# Designing a minibinder against a coiled coil domain-containing protein

The target was a coiled coil domain-containing protein from Pseudomonadota.

Target sequence: MDSKDEFVRMMHSKLDQWNNKIDALASKIDQTGDQVSTEYHQQIKVLHNKHDEVHKKLKDLEQSSEGAWEDMKVGVEIAWEDMNIGIDAAWDVIGEAINSAKSRFK

Starting binder sequence: SSSLSALSGGNLSPKLKKEIKELIEEIDEHTKKPDVKKAKKIIDKMIKILKKADPDNDDEIKMFKRAKKKAGNNSVALNFVVIHAKIILNEML

In silico complex, binder last:
Amino acid sequence: MDSKDEFVRMMHSKLDQWNNKIDALASKIDQTGDQVSTEYHQQIKVLHNKHDEVHKKLKDLEQSSEGAWEDMKVGVEIAWEDMNIGIDAAWDVIGEAINSAKSRFK
Amino acid sequence: SSSLSALSGGNLSPKLKKEIKELIEEIDEHTKKPDVKKAKKIIDKMIKILKKADPDNDDEIKMFKRAKKKAGNNSVALNFVVIHAKIILNEML
Repeated sequence: MDSKDEFVRMMHSKLDQWNNKIDALASKIDQTGDQVSTEYHQQIKVLHNKHDEVHKKLKDLEQSSEGAWEDMKVGVEIAWEDMNIGIDAAWDVIGEAINSAKSRFK
Repeated sequence: SSSLSALSGGNLSPKLKKEIKELIEEIDEHTKKPDVKKAKKIIDKMIKILKKADPDNDDEIKMFKRAKKKAGNNSVALNFVVIHAKIILNEML
């Protein structure tokens, strides 16, 4: 397995972890009650769209030449890292927001 | 609560209601064209509105301050905070 194939396999695994985190976040939102769900689920769509954009960049990289893919690798890594930081921070922020909402409805 | 102050507590001044509606419009504009600096200003305005509407609601004010700090400059995280602010603003109206 060459280094391009190793990178592609690693990135697919990371994108699957994103999907799991996005799904877990959606489930956490559903557990807070139906009064907050529509606006947060629209934001979940934004996360799915951003995941799809990174996935498309990865697909373009898979189909590129060996000379071209290394430049594309940097772009994929930057996009993934930015989204990974964003998803982790959103998880923490939404968790705090949900806990505050539950306190307000007591 | 033993009182029905919720009816009185839902009576925001016309000036504050206008501020809330204007902030909702700013959030909707941000959703169309996200901007990190604009998102931070929206959160600051949300904190000011909460202080005016319910100064004893320390938990909501603290939540927005912590959430802004945790989000830093990350646009995805800031978007979630801004959307949560819109949800609360709609409930206040």

Every structure and outcome described here was predicted by computation, and none was measured.

Round 1. Arg66Pro and Phe80Tyr together scored below the starting binder, which remained the template, the best design so far and the basis for the next changes. Binder Arg66 had formed a salt bridge with target Glu96, while binder Phe80 had nestled among target Leu25, Tyr40, Gln43, Leu47, Ala90 and Ile94. The variant could not be placed reliably on the target. Proline may have disturbed the binder's fourth helix, or the tyrosine hydroxyl may have suited the largely nonpolar pocket poorly.

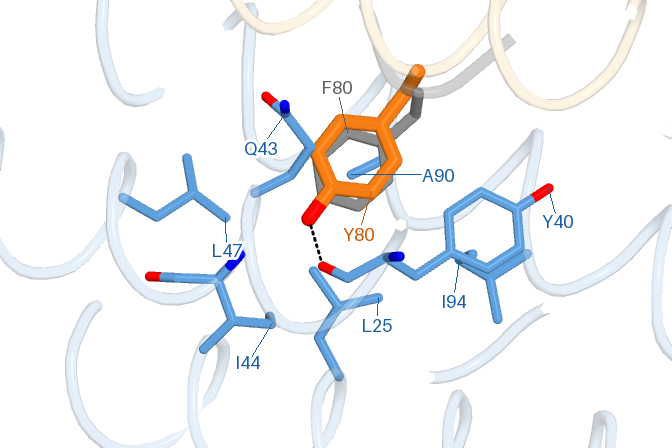
Phe80Tyr, with the old side chain in gray, the new one in orange, and target residues including Leu25, Tyr40 and Ile94 in blue. Only one of the repeated predictions is pictured each time, with dashes for its possible hydrogen bonds; the discussion ignores those that don't recur across predictions.

Round 2. Asn79Leu with Phe80Leu also scored below the template. In the binder's fifth helix, Asn79 had only grazed target Gln43, whereas its neighbour Phe80 had occupied the pocket. Leucine might have filled that space less well than an aromatic ring, but the modelled complex was uncertain, and neither change could be blamed alone.

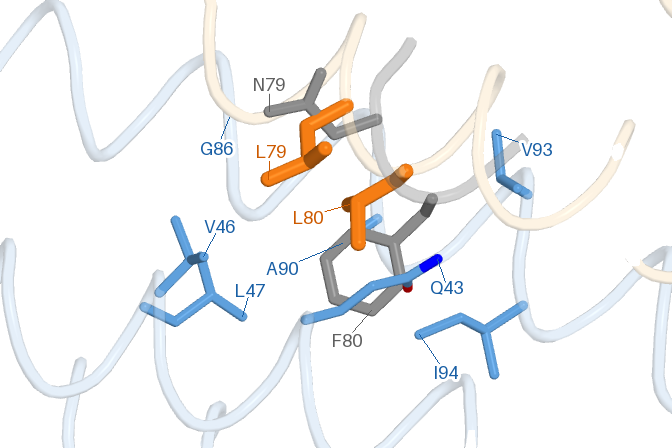
Phe80Leu and Asn79Leu, shown with target Gln43, Leu47, Ala90, Val93 and Ile94.

Round 3. On its own, Ala77Leu scored below the template. The binder's small alanine had rested against target Ala89, and with leucine there, no trustworthy binding arrangement emerged. A likely reading was that the helices approached too closely at this point to admit a larger side chain.

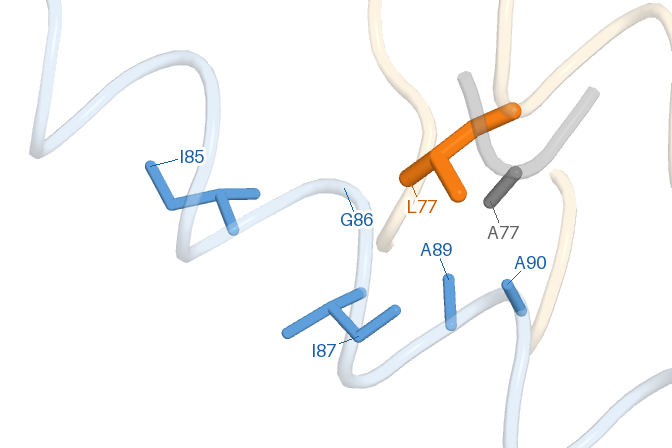
Ala77Leu beside target Ile85, Gly86, Ala89 and Ala90.

Round 4. Val76Leu scored about level with the template and was not kept. Binder Val76 had touched target Leu47, Lys50 and Met83, and leucine retained the contacts with Leu47 and Lys50. The position seemed to accept a somewhat larger hydrophobic residue without benefiting from it.

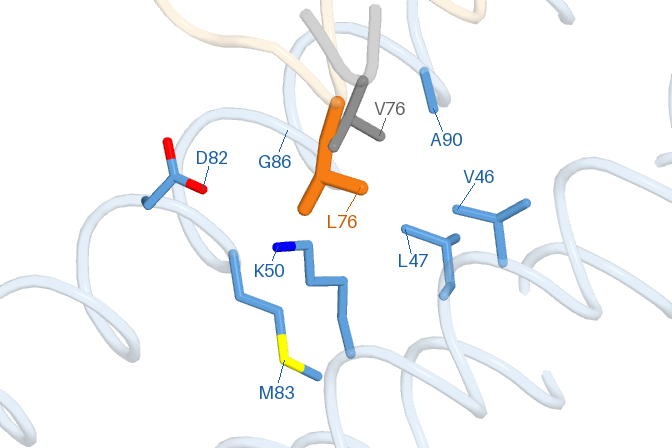
Val76Leu among target Val46, Leu47, Lys50 and Met83.

Round 5. The pairing of Ala77Gln and Phe80Tyr scored below the template. The original binder residues had met target Ala89 and the pocket around target Tyr40, respectively, but the variant's placement was too doubtful to read new contacts. Crowding by glutamine would have agreed with round 3, and a poorly accommodated hydroxyl with round 1.

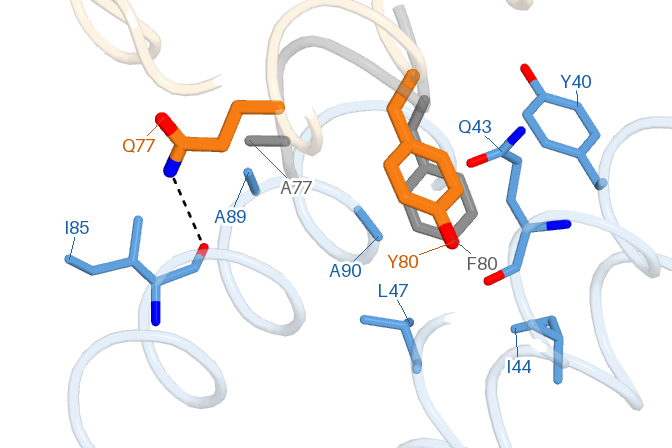
Phe80Tyr and Ala77Gln with target Tyr40, Gln43, Leu47, Ala89 and Ala90.

Round 6. Ile87Gly scored far above the template and was carried forward. Binder Ile87 had pressed against target Val36 and Tyr40, whereas glycine only skimmed target Asp34 and Val36. One helical turn away, binder Ile83 gained a contact with target Val36. Glycine usually costs a helix some stability, so the result suggested that removing bulk here let the binder sit better against the target loop bearing Val36.

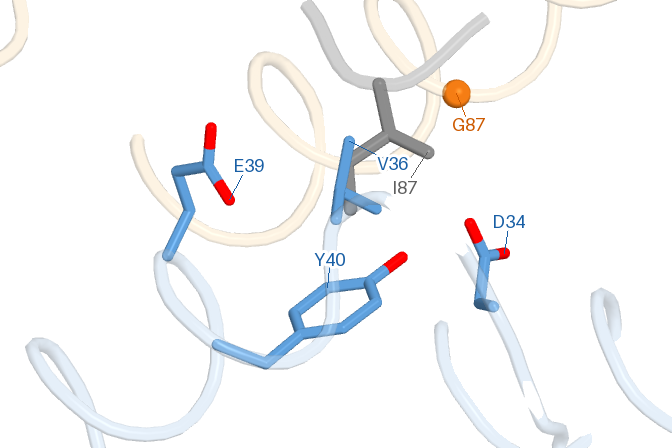
Ile87Gly near target Asp34, Val36, Glu39 and Tyr40.

Round 7. With Ile83Lys, the design scored far below the new template. Binder Ile83 had lain against target Val36, Glu39, Tyr40 and Gln43, and the lysine variant had no dependable docking position. Although lysine could in principle have paired with the glutamate, this site appeared to need the branched, nonpolar surface of isoleucine more than a complementary charge.

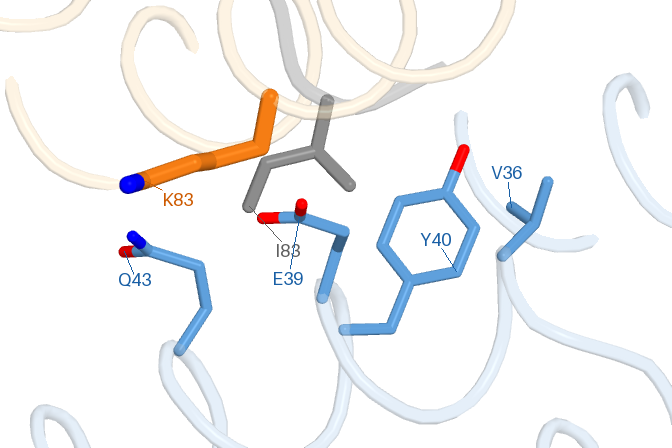
Ile83Lys with target Val36, Glu39, Tyr40 and Gln43.

Round 8. Asn74Tyr, in a binder loop, scored below the template. Asparagine had hydrogen-bonded to both the backbone and the side chain of target Asp82 and had touched target Ile85. Tyrosine kept the backbone bond and leaned on target Asp82 and Gly86, but lost the side-chain bond and the Ile85 contact. The compact amide probably matched this polar site better than a large ring did.

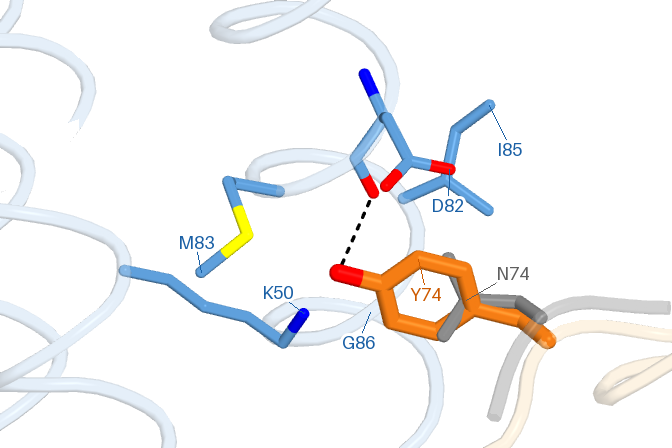
Asn74Tyr alongside target Asp82, Met83, Ile85 and Gly86.

Round 9. Made together, Asn79Tyr and His84Ile scored far below the template. Binder Asn79 had by now formed a hydrogen bond to target Gln43, which tyrosine lost while staying in contact. Binder Ile84 kept histidine's contacts with target Val93 and Ala97 and added Tyr40 and Ile94, and binder Lys70 reached target Ala89. The lost bond or crowding around position 84 may have outweighed the extra packing, though the two changes were not tested separately.

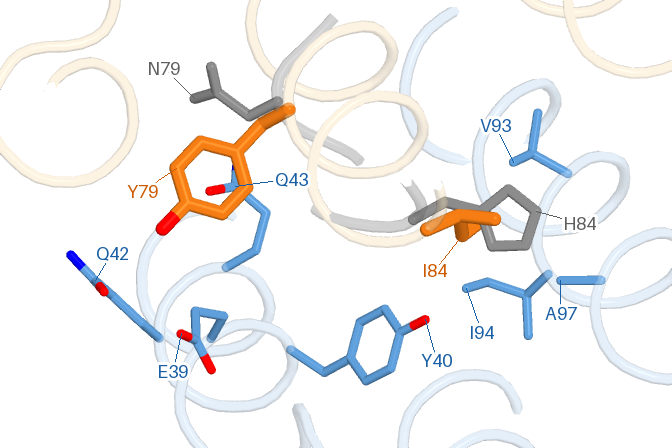
His84Ile and Asn79Tyr with target Tyr40, Gln43, Val93, Ile94 and Ala97.

Round 10. Thr31Asn plus Ala77Gly scored above the template, and both were kept. In the binder's second helix, Thr31 had made no consistent target contact, while asparagine brushed target Glu39. Binder Ala77 had lightly touched target Ile85, Gly86 and Ala89, and glycine still grazed Gly86 and Ala89. Elsewhere, binder Lys70 gained target Asp88, and binder Phe80 gained target Ile29. A closer approach allowed by glycine would have fitted rounds 3 and 5, but the credit belonged to the pair.

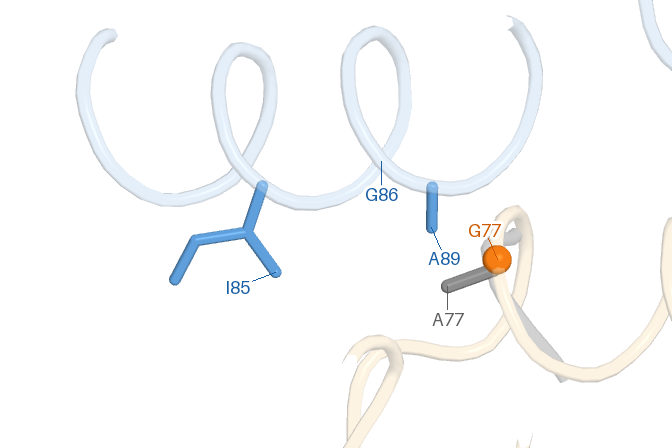
Ala77Gly opposite target Ile85, Gly86 and Ala89.

Round 11. The variant carrying Asn31Leu and Ala67Leu scored above the template and replaced it. At binder position 31, a glancing touch on target Glu39 became a packing contact. Binder Ala67 had lacked a steady partner in the template, whereas leucine reached target Asp92, Val93 and Glu96. Either leucine, or both, may have helped by filling a gap, since even acidic residues offer carbon atoms to pack against.

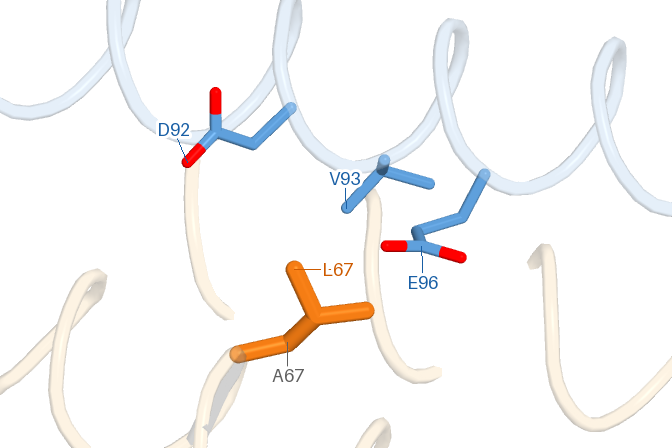
Ala67Leu with target Asp92, Val93 and Glu96.

Round 12. Phe80Trp scored below this template. Tryptophan preserved the phenylalanine's contacts and added target Ile44 and Leu47, while binder Val76 reached target Gly86 and binder Ile83 reached target Gln43. However, binder Asn79 lost its hydrogen bond and packing with that glutamine, and binder Lys70 parted from target Asp88. The larger ring seemed to fit only at its neighbours' expense.

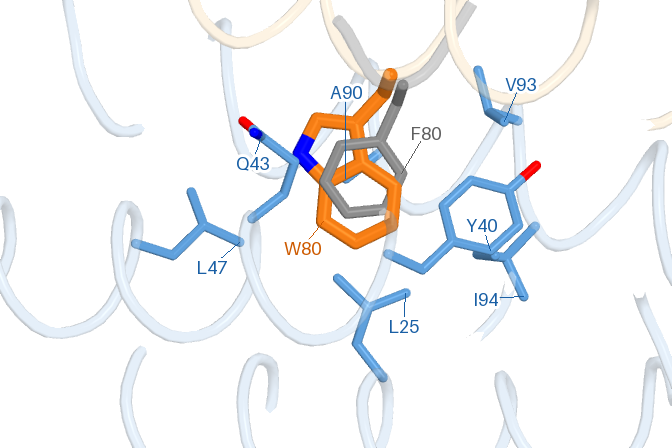
Phe80Trp amid target Leu25, Tyr40, Gln43, Leu47, Val93 and Ile94.

Round 13. Phe80His combined with Lys86Arg scored far below the template. Binder His80 no longer reached target Leu25 or Ile29. Binder Arg86 stayed against target Val36 but lacked the lysine's salt bridge to target Glu39. Binder Asp28 also ceased to sit near the like charge of that glutamate, a relief that evidently did not compensate. Poorer pocket filling and the missing salt bridge were both plausible causes.

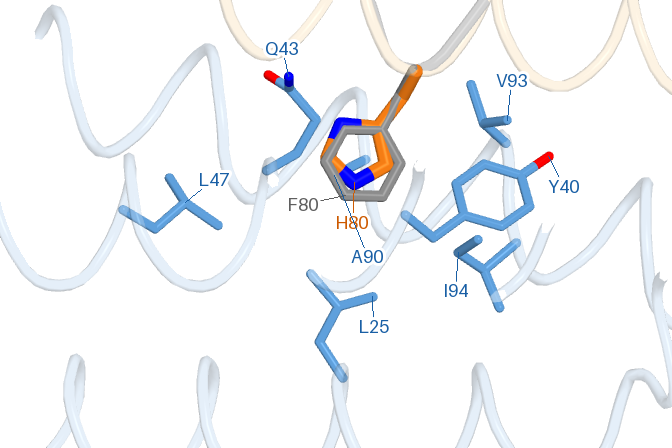
Phe80His with target Leu25, Tyr40, Gln43, Ala90 and Ile94.

Round 14. After Val76Ile, the design scored much the same as the template, so valine stayed. Both binder side chains contacted target Val46, Leu47 and Lys50, and a new contact between binder Ile83 and target Gln43 brought no clear benefit. As in round 4, the exact shape of this aliphatic residue seemed to matter little.

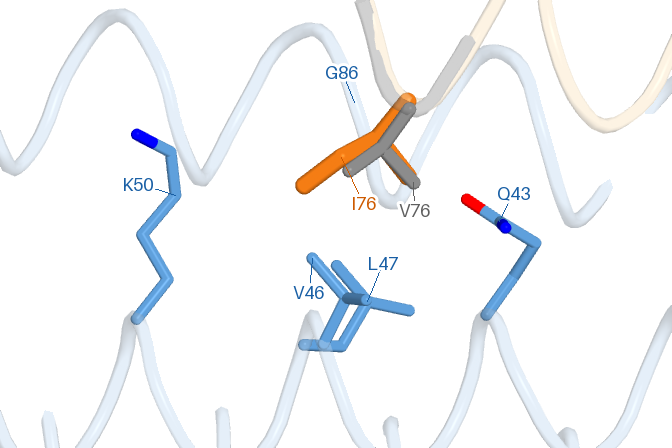
Val76Ile beside target Gln43, Val46, Leu47 and Lys50.

Round 15. Leu67Met and His84Val jointly scored on a par with the template, and neither was adopted. Binder position 67 exchanged target Asp92 for Ala97, and position 84 exchanged target Val93 for Tyr40. Binder Glu60 gained a salt bridge to target Arg104, binder Ile88 touched that same arginine, and binder Met63 met target Ser100. The contacts did not explain why these additions gave no advantage.

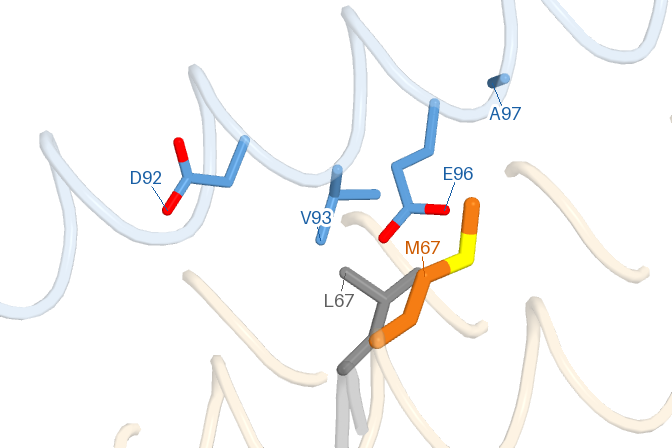
Leu67Met near target Asp92, Val93, Glu96 and Ala97.

Round 16. With Leu67Lys and Ala85Pro, the binder scored far below the template. Its Lys67 still lay against target Val93 and Glu96, and formed a salt bridge with target Asp92 and a hydrogen bond to that residue's backbone. The backbone of binder Gly87 also bonded to target Gln35. Binder position 85 had no lasting target contact before or after, so the interface offered little explanation. Proline, which lacks a backbone amide hydrogen, may have destabilized the fifth helix, although a cost from lysine could not be excluded.

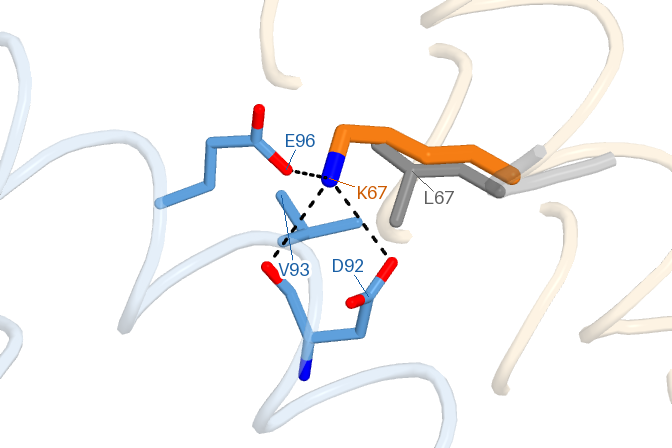
Leu67Lys alongside target Asp92, Val93 and Glu96.

Round 17. Asn90His scored roughly even with the template, which was retained. Near the end of the binder's fifth helix, histidine rested on target Gln35 just as asparagine had. This contact with a target loop appeared undemanding.

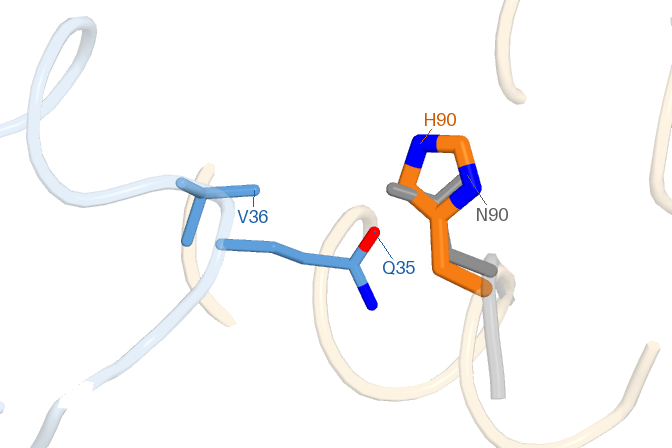
Asn90His with target Gln35 and Val36.

Round 18. The single change Phe80Asn scored below the template. Binder Asn80 held on to target Tyr40, Ala90 and Val93 but lost Leu25, Ile29, Gln43 and Ile94, while binder Ile83 picked up target Gln43. A small polar amide presumably left the hydrophobic pocket underfilled. Together with round 12, this suggested that the pocket favored a particular size of side chain.

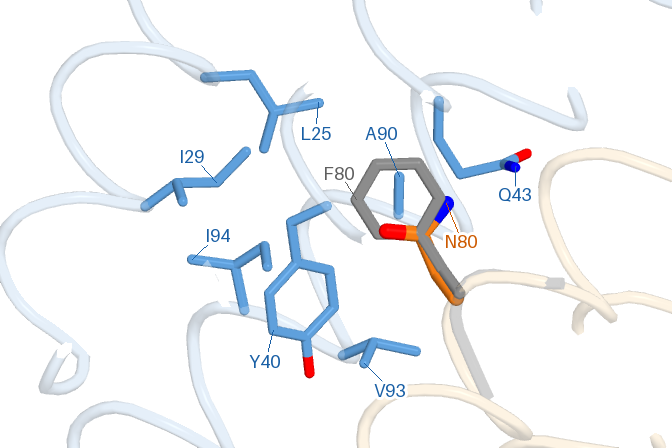
Phe80Asn among target Leu25, Ile29, Tyr40, Ala90, Val93 and Ile94.

Round 19. Arg66His with Asn90Glu scored about the same as the template and was not carried forward. Binder Arg66 had made salt bridges to target Asp92 and Glu96, whereas histidine merely brushed Asp92. Binder Glu90 kept the contact with target Gln35 and added a hydrogen bond to it. Either the loss and gain offset each other, or neither mattered much.

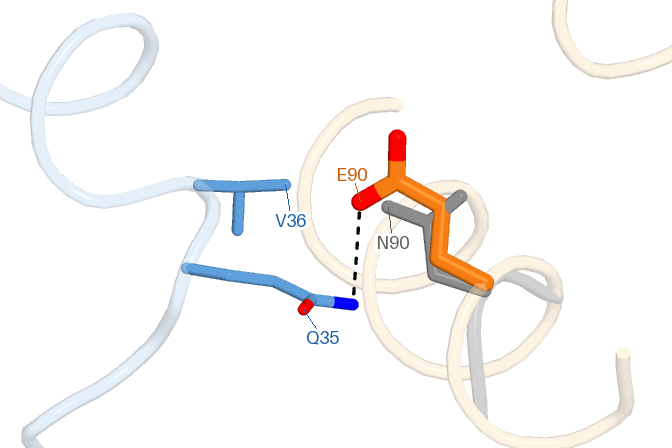
Asn90Glu next to target Gln35 and Val36.

The best design overall was the template from round 11, which scored far above the start and had a confidently predicted interface. It differed from the starting binder by Thr31Leu, Ala67Leu, Ala77Gly and Ile87Gly.

Final binder sequence: SSSLSALSGGNLSPKLKKEIKELIEEIDEHLKKPDVKKAKKIIDKMIKILKKADPDNDDEIKMFKRLKKKAGNNSVGLNFVVIHAKGILNEML

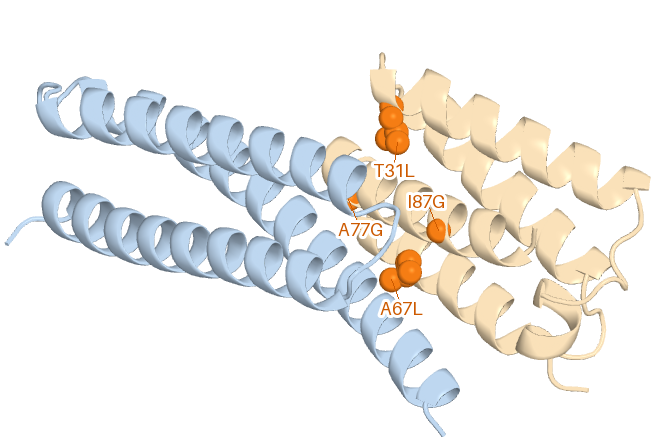
The whole final complex, with the target in pale blue, the binder in pale orange and the side chains that differ from the start as orange spheres.

Against this target, the predictions favored a hydrophobic centre on the binder's fifth helix. Phenylalanine at position 80 suited the pocket lined by target Leu25, Ile29, Tyr40, Ala90, Val93 and Ile94, and isoleucine at 83 suited the patch around target Val36 and Tyr40. Valine, leucine and isoleucine served similarly at binder position 76. Around this centre, small residues were preferred: glycine at 87 gave the only large gain, and glycine at 77 was part of a favorable pair. Leucines at binder positions 31 and 67, also favored as a pair, extended the packing to neighbouring helices.

The preferred model surrounded this packing with polar contacts. Binder Asn74 and Asn79 hydrogen-bonded to target Asp82 and Gln43, respectively, while binder Lys86 paired with target Glu39 and binder Lys70 with target Asp92. Of these, only Asn74 was tested alone. Binder position 90 accepted other polar residues, position 66 tolerated histidine in a paired change, and the evidence at 84 was mixed.

The predictions argued against a larger, smaller or more polar residue at binder position 80, lysine at 83, bulk at 77 or 87, and tyrosine at 74. With less certainty, they also disfavored proline within the interface helices. Added contacts did not reliably improve a design, and the predictions appeared to favor side chains that fitted the available space while leaving their neighbours' interactions intact.